Scientist: The target is a DUF952 domain-containing protein from Actinomycetes: MQIFHLARAADWQAAQASGAYTTSTRTASLAEEGFIHASTAEQLDGTARRFYSDETAPLVVLVLDDAVIEAAGTTVRHEAASDSQSYPHIFGAIDPAWVLDARPARFDGTGALRY

The starting antibody Fv is: VH: EVKLHQSGAELVNPGASVKISCKAPGYFDTEHPMEWVKQRPGHGLEWIGEILPFVSAANYNEKFKDKATFTADTSSNTAYMQLSSLTSDDSAVYYCAKDEFKYWGQGTTVTVSS VL: DIELTQSPSSMYASLGERVTITCKASQDIYNRLNWFQQKPGKSPKTLIYHATKLADGVPSRFSGSGSGQDYSLIISSLEFEDMGIYYCLQDDEFPLTFGGGTKLELK

A model of the two together, with the target as the first chain:
Amino acid sequence: MQIFHLARAADWQAAQASGAYTTSTRTASLAEEGFIHASTAEQLDGTARRFYSDETAPLVVLVLDDAVIEAAGTTVRHEAASDSQSYPHIFGAIDPAWVLDARPARFDGTGALRY
Amino acid sequence: EVKLHQSGAELVNPGASVKISCKAPGYFDTEHPMEWVKQRPGHGLEWIGEILPFVSAANYNEKFKDKATFTADTSSNTAYMQLSSLTSDDSAVYYCAKDEFKYWGQGTTVTVSS
Amino acid sequence: DIELTQSPSSMYASLGERVTITCKASQDIYNRLNWFQQKPGKSPKTLIYHATKLADGVPSRFSGSGSGQDYSLIISSLEFEDMGIYYCLQDDEFPLTFGGGTKLELK
Repeated sequence: MQIFHLARAADWQAAQASGAYTTSTRTASLAEEGFIHASTAEQLDGTARRFYSDETAPLVVLVLDDAVIEAAGTTVRHEAASDSQSYPHIFGAIDPAWVLDARPARFDGTGALRY
Repeated sequence: EVKLHQSGAELVNPGASVKISCKAPGYFDTEHPMEWVKQRPGHGLEWIGEILPFVSAANYNEKFKDKATFTADTSSNTAYMQLSSLTSDDSAVYYCAKDEFKYWGQGTTVTVSS
Repeated sequence: DIELTQSPSSMYASLGERVTITCKASQDIYNRLNWFQQKPGKSPKTLIYHATKLADGVPSRFSGSGSGQDYSLIISSLEFEDMGIYYCLQDDEFPLTFGGGTKLELK
């Protein structure tokens, strides 16, 4: 199943150089959260509006597949959040090789994420 | 002054591929995408898509997703657009633009022979 | 896709005349509109960005106005060098889209 991670372009650039992406949200690392936050396709716009609407740095959407991640030995779980939805959580660093596509993202005039 | 320099005119056979370069000496970052635009007489201007060069993240107009491929070489401050499976409909002037279209290349004319 | 309809498609005007070119979007684009000038054989040149902001080095006789779906490019006093084709572009939604152009010719 495809899952999505909204990243600052600079964090994605750094991960391509280091070989590991370790940012969970723009305010928390993998080490701090214990996992990297992700979204389904239906959840991505809501996540972007709630947590990134004031972001001025360039954003990218990282397209992932939970089957590819699990085949590499990293666990992905859909876990309940305070909003009563279950969100995919990636329990380890993202290997850049797992990223199926990286797409520039911006907010349109309604505040919705375009990517 | 930022100035975008594109590769020269191309005369190519149907079914071939062409790769257009766009060089931005002294200005290459992740903050502004490189935009690609097609212009044909009678069809106006069409947005092909964009690339963030340092991360190679791209968005394509759906009309061109099977036609165009964007790449970049950060060491030379150069972005590329490859056009594949060329037909007469691909004969056009192609532009690169950067920094929210503030800077434009001079254009590259592609002519697909019959 | 957001459609931009420019009016007129072509026009004649005299030196010193006030010229207005319009661009109507099929939906609100929140002032995410740019204006370009293209002279024969040249690449487009940015005149206006964010609907109303004059690009660096553009003469002050050019201005932009509008909001929502309705936008205008204004040349307060036409000069000979202003002849060419004018395009609008929206950058609110993917795909980015251009208007059909307005050809401005000297009367």

Where do they meet?

Colleague: Heavy-chain CDR-H2 lies against a target helix at A9, W12 and Q13, and a strand at A102 to P104. The light chain meets the stretch from R106 to Y115. Antibody residues carry H: or L: and are numbered sequentially along each chain; target residues have no prefix. All structures and outcomes here are model predictions, so experiments might show different effects on binding.

Scientist: Take H:A57->V, H:N59->L and L:Y30->F together. H:A57 rests on A102, R103 and P104, H:N59 hydrogen-bonds to the P104 backbone, and L:Y30 covers G109 and T110. What happens?

Colleague: The mutant scores far below the start, with no reliable placement on the target. Leucine cannot make that hydrogen bond, and valine may crowd the strand, but the three effects cannot be separated.

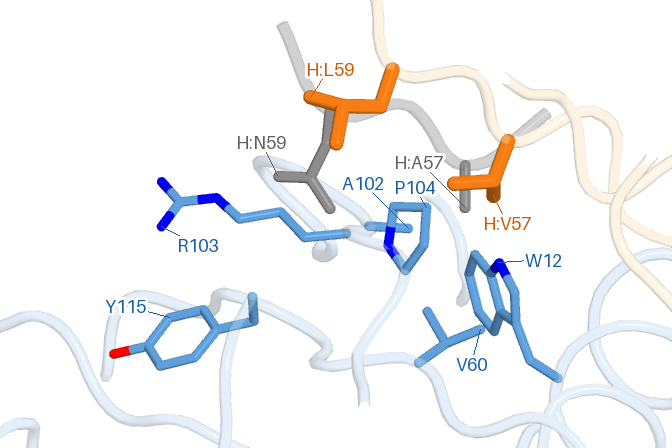
H:A57->V and H:N59->L near A102, R103 and P104, with old side chains gray, new ones orange and target residues blue. In every panel, a dashed line is a polar contact in that particular model; some don't hold up in repeat predictions, and the text doesn't count them.

Scientist: What about H:V55->S alone? That CDR-H2 valine touches A9, W12 and Q13.

Colleague: It is predicted to diminish binding sharply, and no dependable pose emerges. A small polar serine probably cannot replace valine's nonpolar contact with the helix.

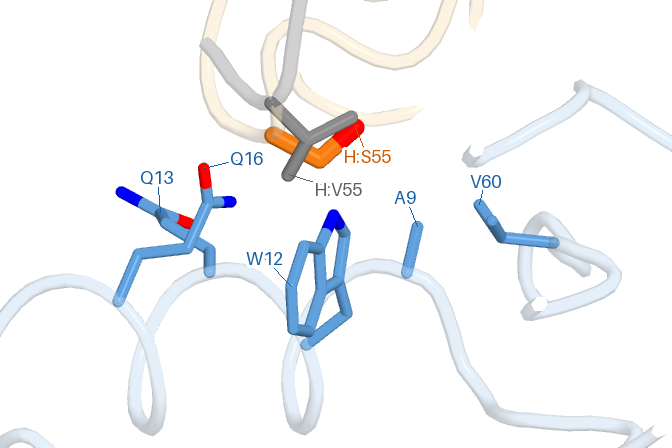
H:V55->S beside A9, W12 and Q13.

Scientist: And L:L96->P in CDR-L3, where the leucine only grazes R114?

Colleague: The modelled interaction gets much stronger, making this the current lead. Proline also just grazes R114, but L:D91 gains salt bridges to R106 and R114. Proline restricts the backbone, so it may hold the loop in a shape that presents the aspartate to both arginines.

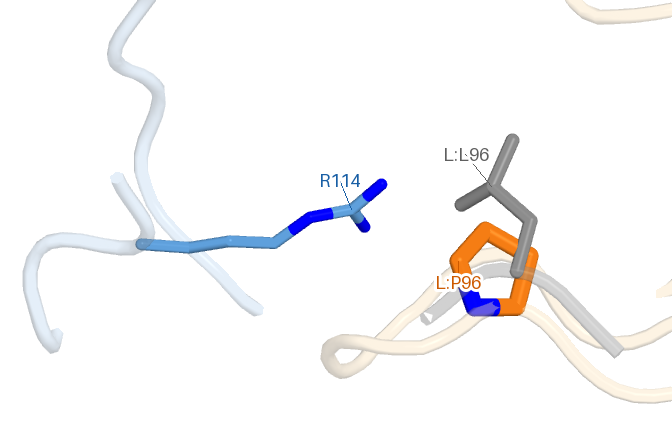
L:L96->P near R114.

Scientist: On that lead, consider L:R32->Y with L:E93->K. The CDR-L1 arginine hydrogen-bonds to the F107 backbone and touches D108. The glutamate also touches D108, despite their shared charge.

Colleague: The pair scores below the current lead. L:Y32 makes no lasting contact, while L:K93 stays against D108 and H:E31 picks up P58. Lysine should suit an acidic neighbor, so losing the arginine's contacts might be the cost here, though neither mutation is isolated.

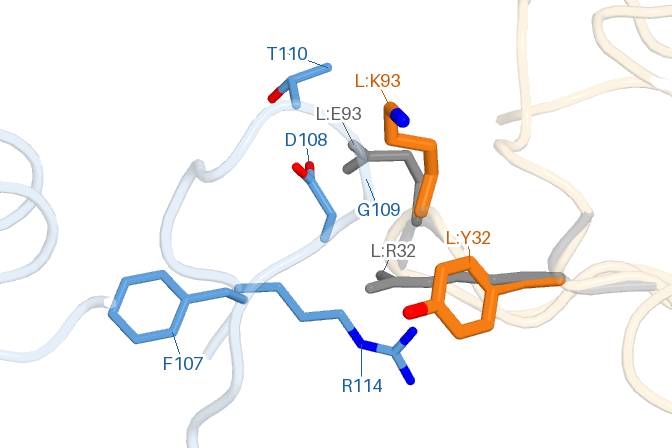
L:R32->Y and L:E93->K around F107 and D108.

Scientist: How about H:E50->P with L:F94->W? In the current lead, H:E50 hardly reaches P104, and L:F94 lies against R114 and Y115.

Colleague: The modelled interaction gets weaker. Both new residues pack against P104, and tryptophan keeps R114 and Y115. Despite new polar contacts from L:D92 and L:E93, the hydrogen bonds from H:N59 to P104 and from the L:D91 backbone to R114 disappear. The new side chains may displace their neighbors.

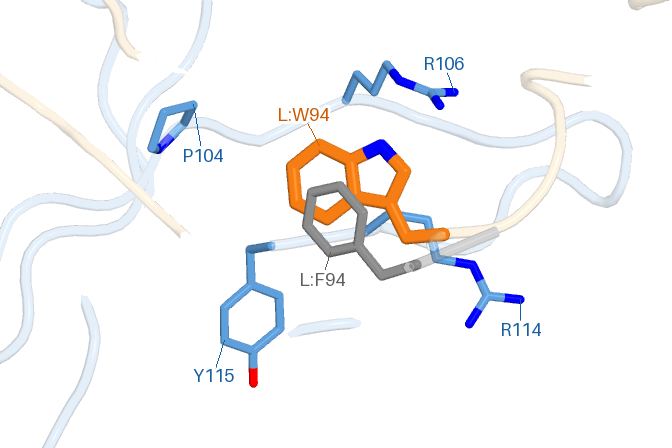
L:F94->W among P104, R114 and Y115.

Scientist: Suppose L:F94->W, at that R114 and Y115 contact, comes with H:A57->V on the strand and L:Y30->N over G109 and T110.

Colleague: That falls far below the current lead, and its position on the target is uncertain. Enlarging two contact residues while removing an aromatic ring may disturb too much, but there is no trustworthy structure to check.

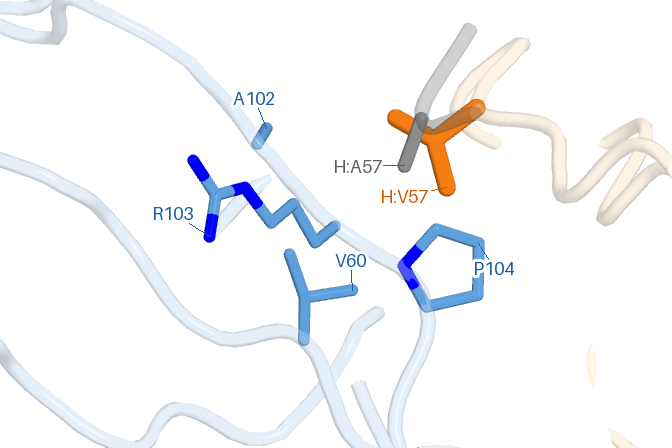
H:A57->V facing A102, R103 and P104.

Scientist: What of H:H32->K with L:F94->L? The CDR-H1 histidine has no stable contact, and the phenylalanine sits on R114 and Y115.

Colleague: Together they are predicted to boost binding, and both enter the current lead. H:K32 stays off the target, while L:L94 keeps both partners. H:F54 gains packing and a backbone hydrogen bond with Q13, and H:E31 touches P58. Leucine may fit more easily, or lysine may adjust the heavy-chain loops indirectly.

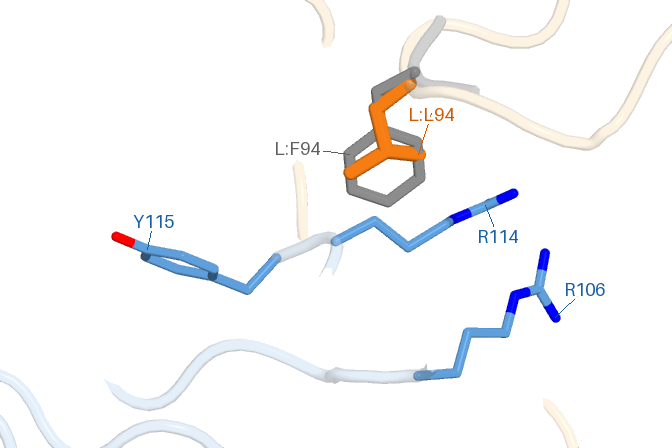
L:F94->L next to R114 and Y115.

Scientist: Then L:L94->R, replacing that leucine against R114 and Y115?

Colleague: The modelled interaction gets much weaker. Arginine hydrogen-bonds to the P104 backbone but gives up the leucine's packing and brings positive charge near R106. L:D91 loses its salt bridge to R114, and both L:D91 and L:D92 lose backbone hydrogen bonds to it. This arginine-rich patch seems to prefer a nonpolar side chain here.

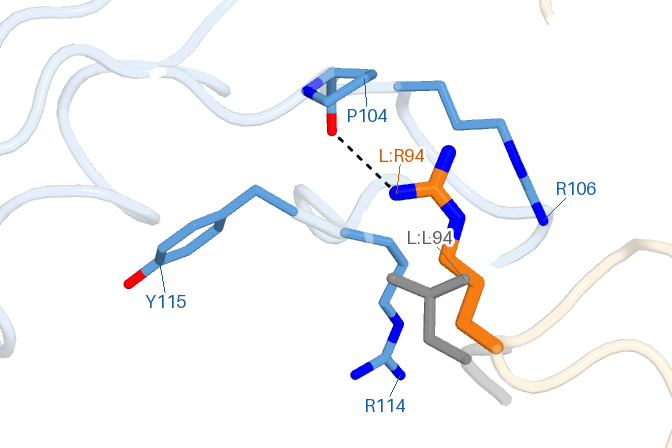
L:L94->R near P104, R106 and R114.

Scientist: What does L:E93->K do alone, given the glutamate's like-charge contact with D108?

Colleague: It scores about level with the current lead and is not kept. Lysine forms a salt bridge with D108, while H:L52 loses contact with P104. Surface salt bridges often add little because water solvates the separate charges well, which may apply here.

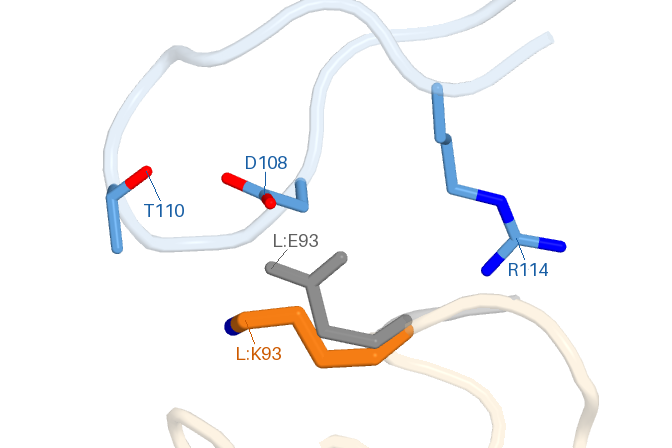
L:E93->K beside D108.

Scientist: Consider H:E50->M, H:F54->T and H:A57->W, all in CDR-H2. H:E50 brushes P104, H:F54 contacts A9, A10, Q13 and P58, and H:A57 faces A102 to P104.

Colleague: Predicted binding diminishes greatly, and the complex has no well-defined arrangement. Threonine offers much less surface than phenylalanine, and tryptophan probably overfills the alanine's space. Either could matter, as could the methionine.

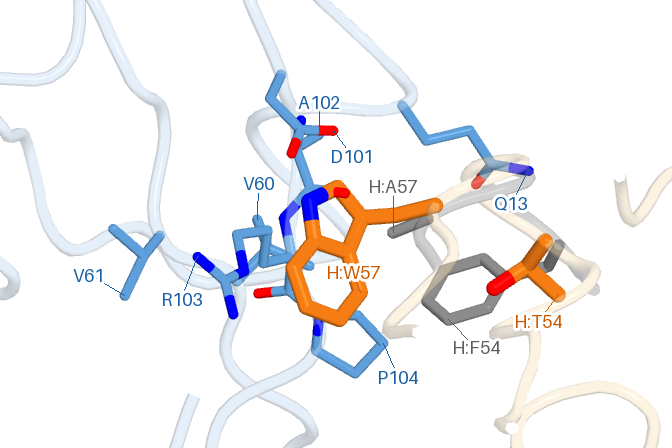
H:A57->W and H:F54->T, with the mutant laid onto the earlier design's pose, near Q13, V60 and A102 to P104.

Scientist: And H:E50->K, H:F54->L and L:Y30->F? That changes the light P104 contact, the ring on the helix, and the tyrosine on G109 and T110.

Colleague: This mutant scores far below the current lead, again without a credible pose. Lysine adds positive charge near a basic region, leucine may cover the helix less well, and phenylalanine lacks tyrosine's hydroxyl. Which matters most is unresolved.

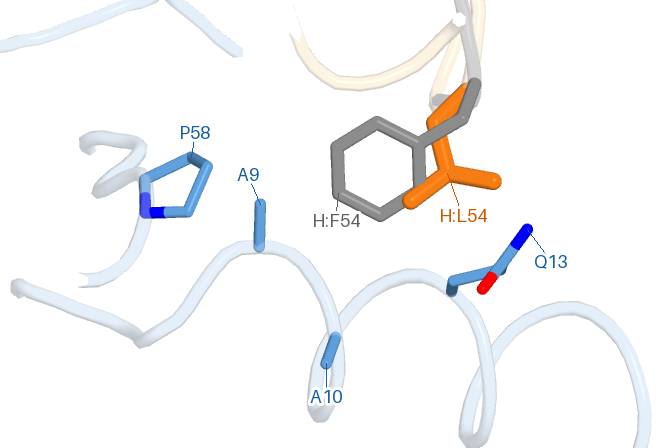
H:F54->L, with the mutant laid onto the earlier design's pose, beside A9, A10, Q13 and P58.

Scientist: What about L:Y30->L with L:L94->G, at the G109/T110 and R114/Y115 contacts respectively?

Colleague: The modelled interaction gets far weaker. L:L30 keeps both partners. L:G94 makes a backbone hydrogen bond to R114 but has no side chain to pack. H:E50 gains a salt bridge to R106, yet L:D91 loses a hydrogen bond to R114 and L:R32 loses its bond to F107. Glycine may leave a gap and loosen CDR-L3, though the leucine could contribute too.

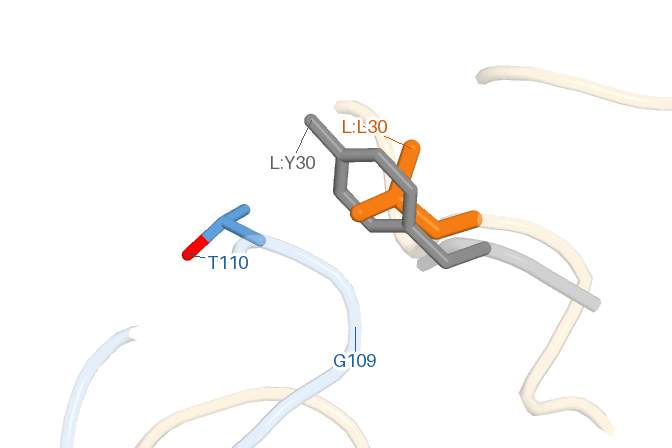
L:Y30->L against G109 and T110.

Scientist: Take H:P53->I, H:K102->L and L:R32->Y. Neither the CDR-H2 proline nor the CDR-H3 lysine holds a target contact, while L:R32 engages F107 and D108.

Colleague: This scores above the current lead and replaces it, with all three mutations kept. H:I53 and H:L102 remain off the target, and L:Y32 only skims R106 and G109. H:L52 loses P104 and H:V55 loses A9, so contacts do not explain the gain. Loop shape or reduced positive charge might. Since L:R32->Y also appeared in a weaker mutant, that arginine's value is unclear.

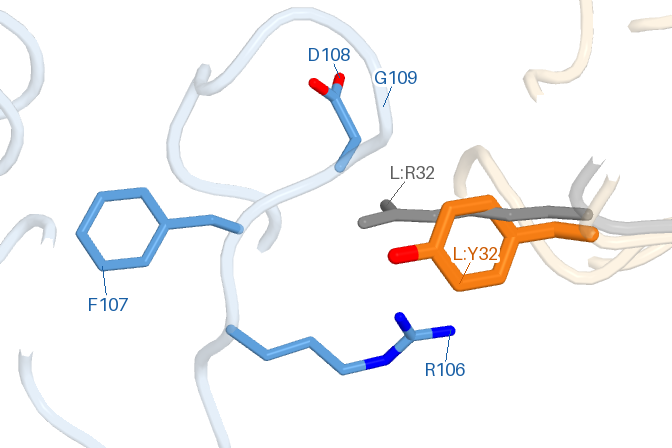
L:R32->Y near R106, F107, D108 and G109.

Scientist: On this background, what do H:A57->V and L:Y30->N do? The alanine still meets A102 to P104, and the tyrosine G109 and T110.

Colleague: They are predicted to diminish binding substantially. H:V57 reaches V60 but loses R103, and L:N30 retains only G109. H:A58 loses its backbone hydrogen bond with A102, and H:V55 trades W12 for A9. Branched valine may push the loop off the strand, but it always comes with a change at L:30, so the blame is uncertain.

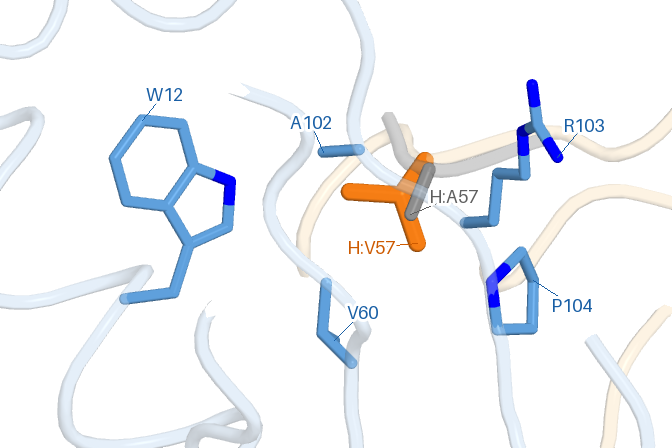
H:A57->V near V60, A102 and P104.

Scientist: And H:N59->R with L:Y32->T? The asparagine now hydrogen-bonds to R103 and the P104 backbone, while the tyrosine lightly touches R106 and G109.

Colleague: The result scores below the current lead. H:R59 hydrogen-bonds to P104 and R114 and packs against Y115, but loses R103 and sits near the positive R106. L:L94 loses Y115, and L:T32 has no persistent contact. Repulsion and crowding may outweigh the arginine's extra reach.

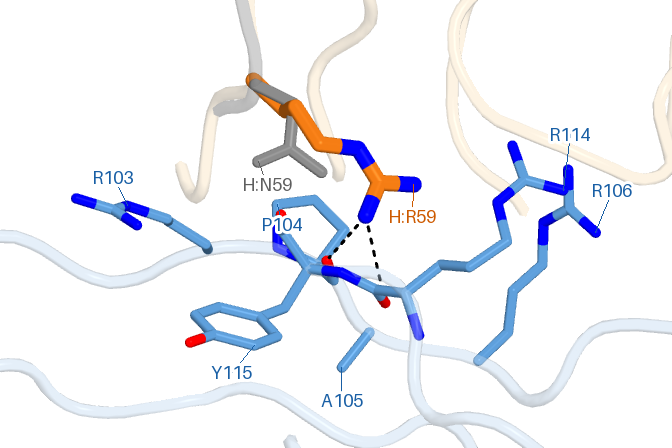
H:N59->R among R103, P104, R106, R114 and Y115.

Scientist: What about H:V55->N with L:E93->V? The valine touches W12 and Q13, and the glutamate lies against D108.

Colleague: The modelled interaction gets much weaker, and the antibody shifts on the target. H:N55 keeps only Q13, L:V93 just brushes D108 and R114, and both H:A57 and H:N59 lose R103. Given the earlier serine result, a polar residue at H:55 is the likelier cause.

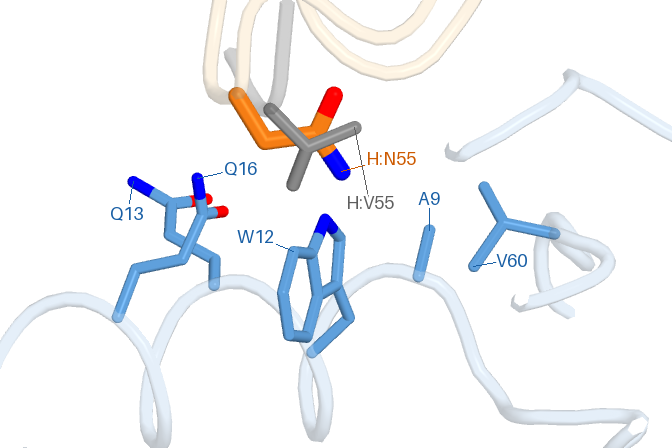
H:V55->N beside W12 and Q13.

Scientist: Which design is best overall?

Colleague: The one carrying H:H32->K, H:P53->I, H:K102->L, L:R32->Y, L:F94->L and L:L96->P. It scores far above the start, with a confidently predicted interface: VH: EVKLHQSGAELVNPGASVKISCKAPGYFDTEKPMEWVKQRPGHGLEWIGEILIFVSAANYNEKFKDKATFTADTSSNTAYMQLSSLTSDDSAVYYCAKDEFLYWGQGTTVTVSS VL: DIELTQSPSSMYASLGERVTITCKASQDIYNYLNWFQQKPGKSPKTLIYHATKLADGVPSRFSGSGSGQDYSLIISSLEFEDMGIYYCLQDDELPPTFGGGTKLELK

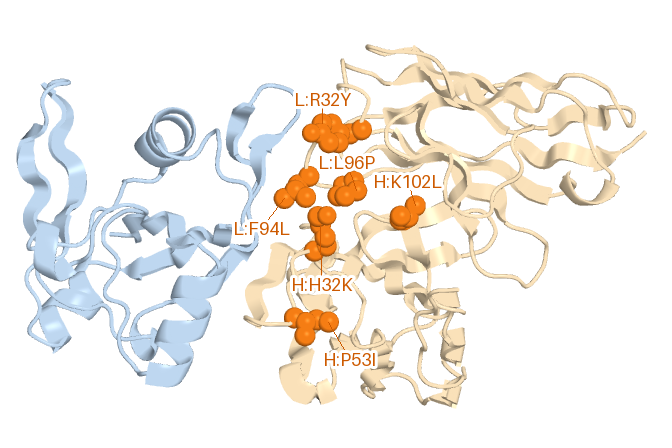
The whole final complex, with the target pale blue, the binder pale orange and side chains differing from the start as orange spheres.

Scientist: So what does this target want from a binder?

Colleague: On the heavy chain, the predictions favor nonpolar H:V55 against W12 and Q13. They also support aromatic H:F54 on the helix, small H:A57 beside the backbone bond from H:A58 to A102, and neutral, hydrogen-bonding H:N59, although those preferences come from combined mutations.

On the light chain, they favor acidic L:D91 pairing with R106 and R114, apparently helped by L:P96, and a medium-sized nonpolar residue at L:94 against R114 and Y115. L:Y30 is worth keeping over G109 and T110, though it is never changed alone, while L:93 tolerates either charge. The predictions argue against polar residues at H:55, extra bulk at H:57, glycine at L:94, and new positive charge beside R106 and R114.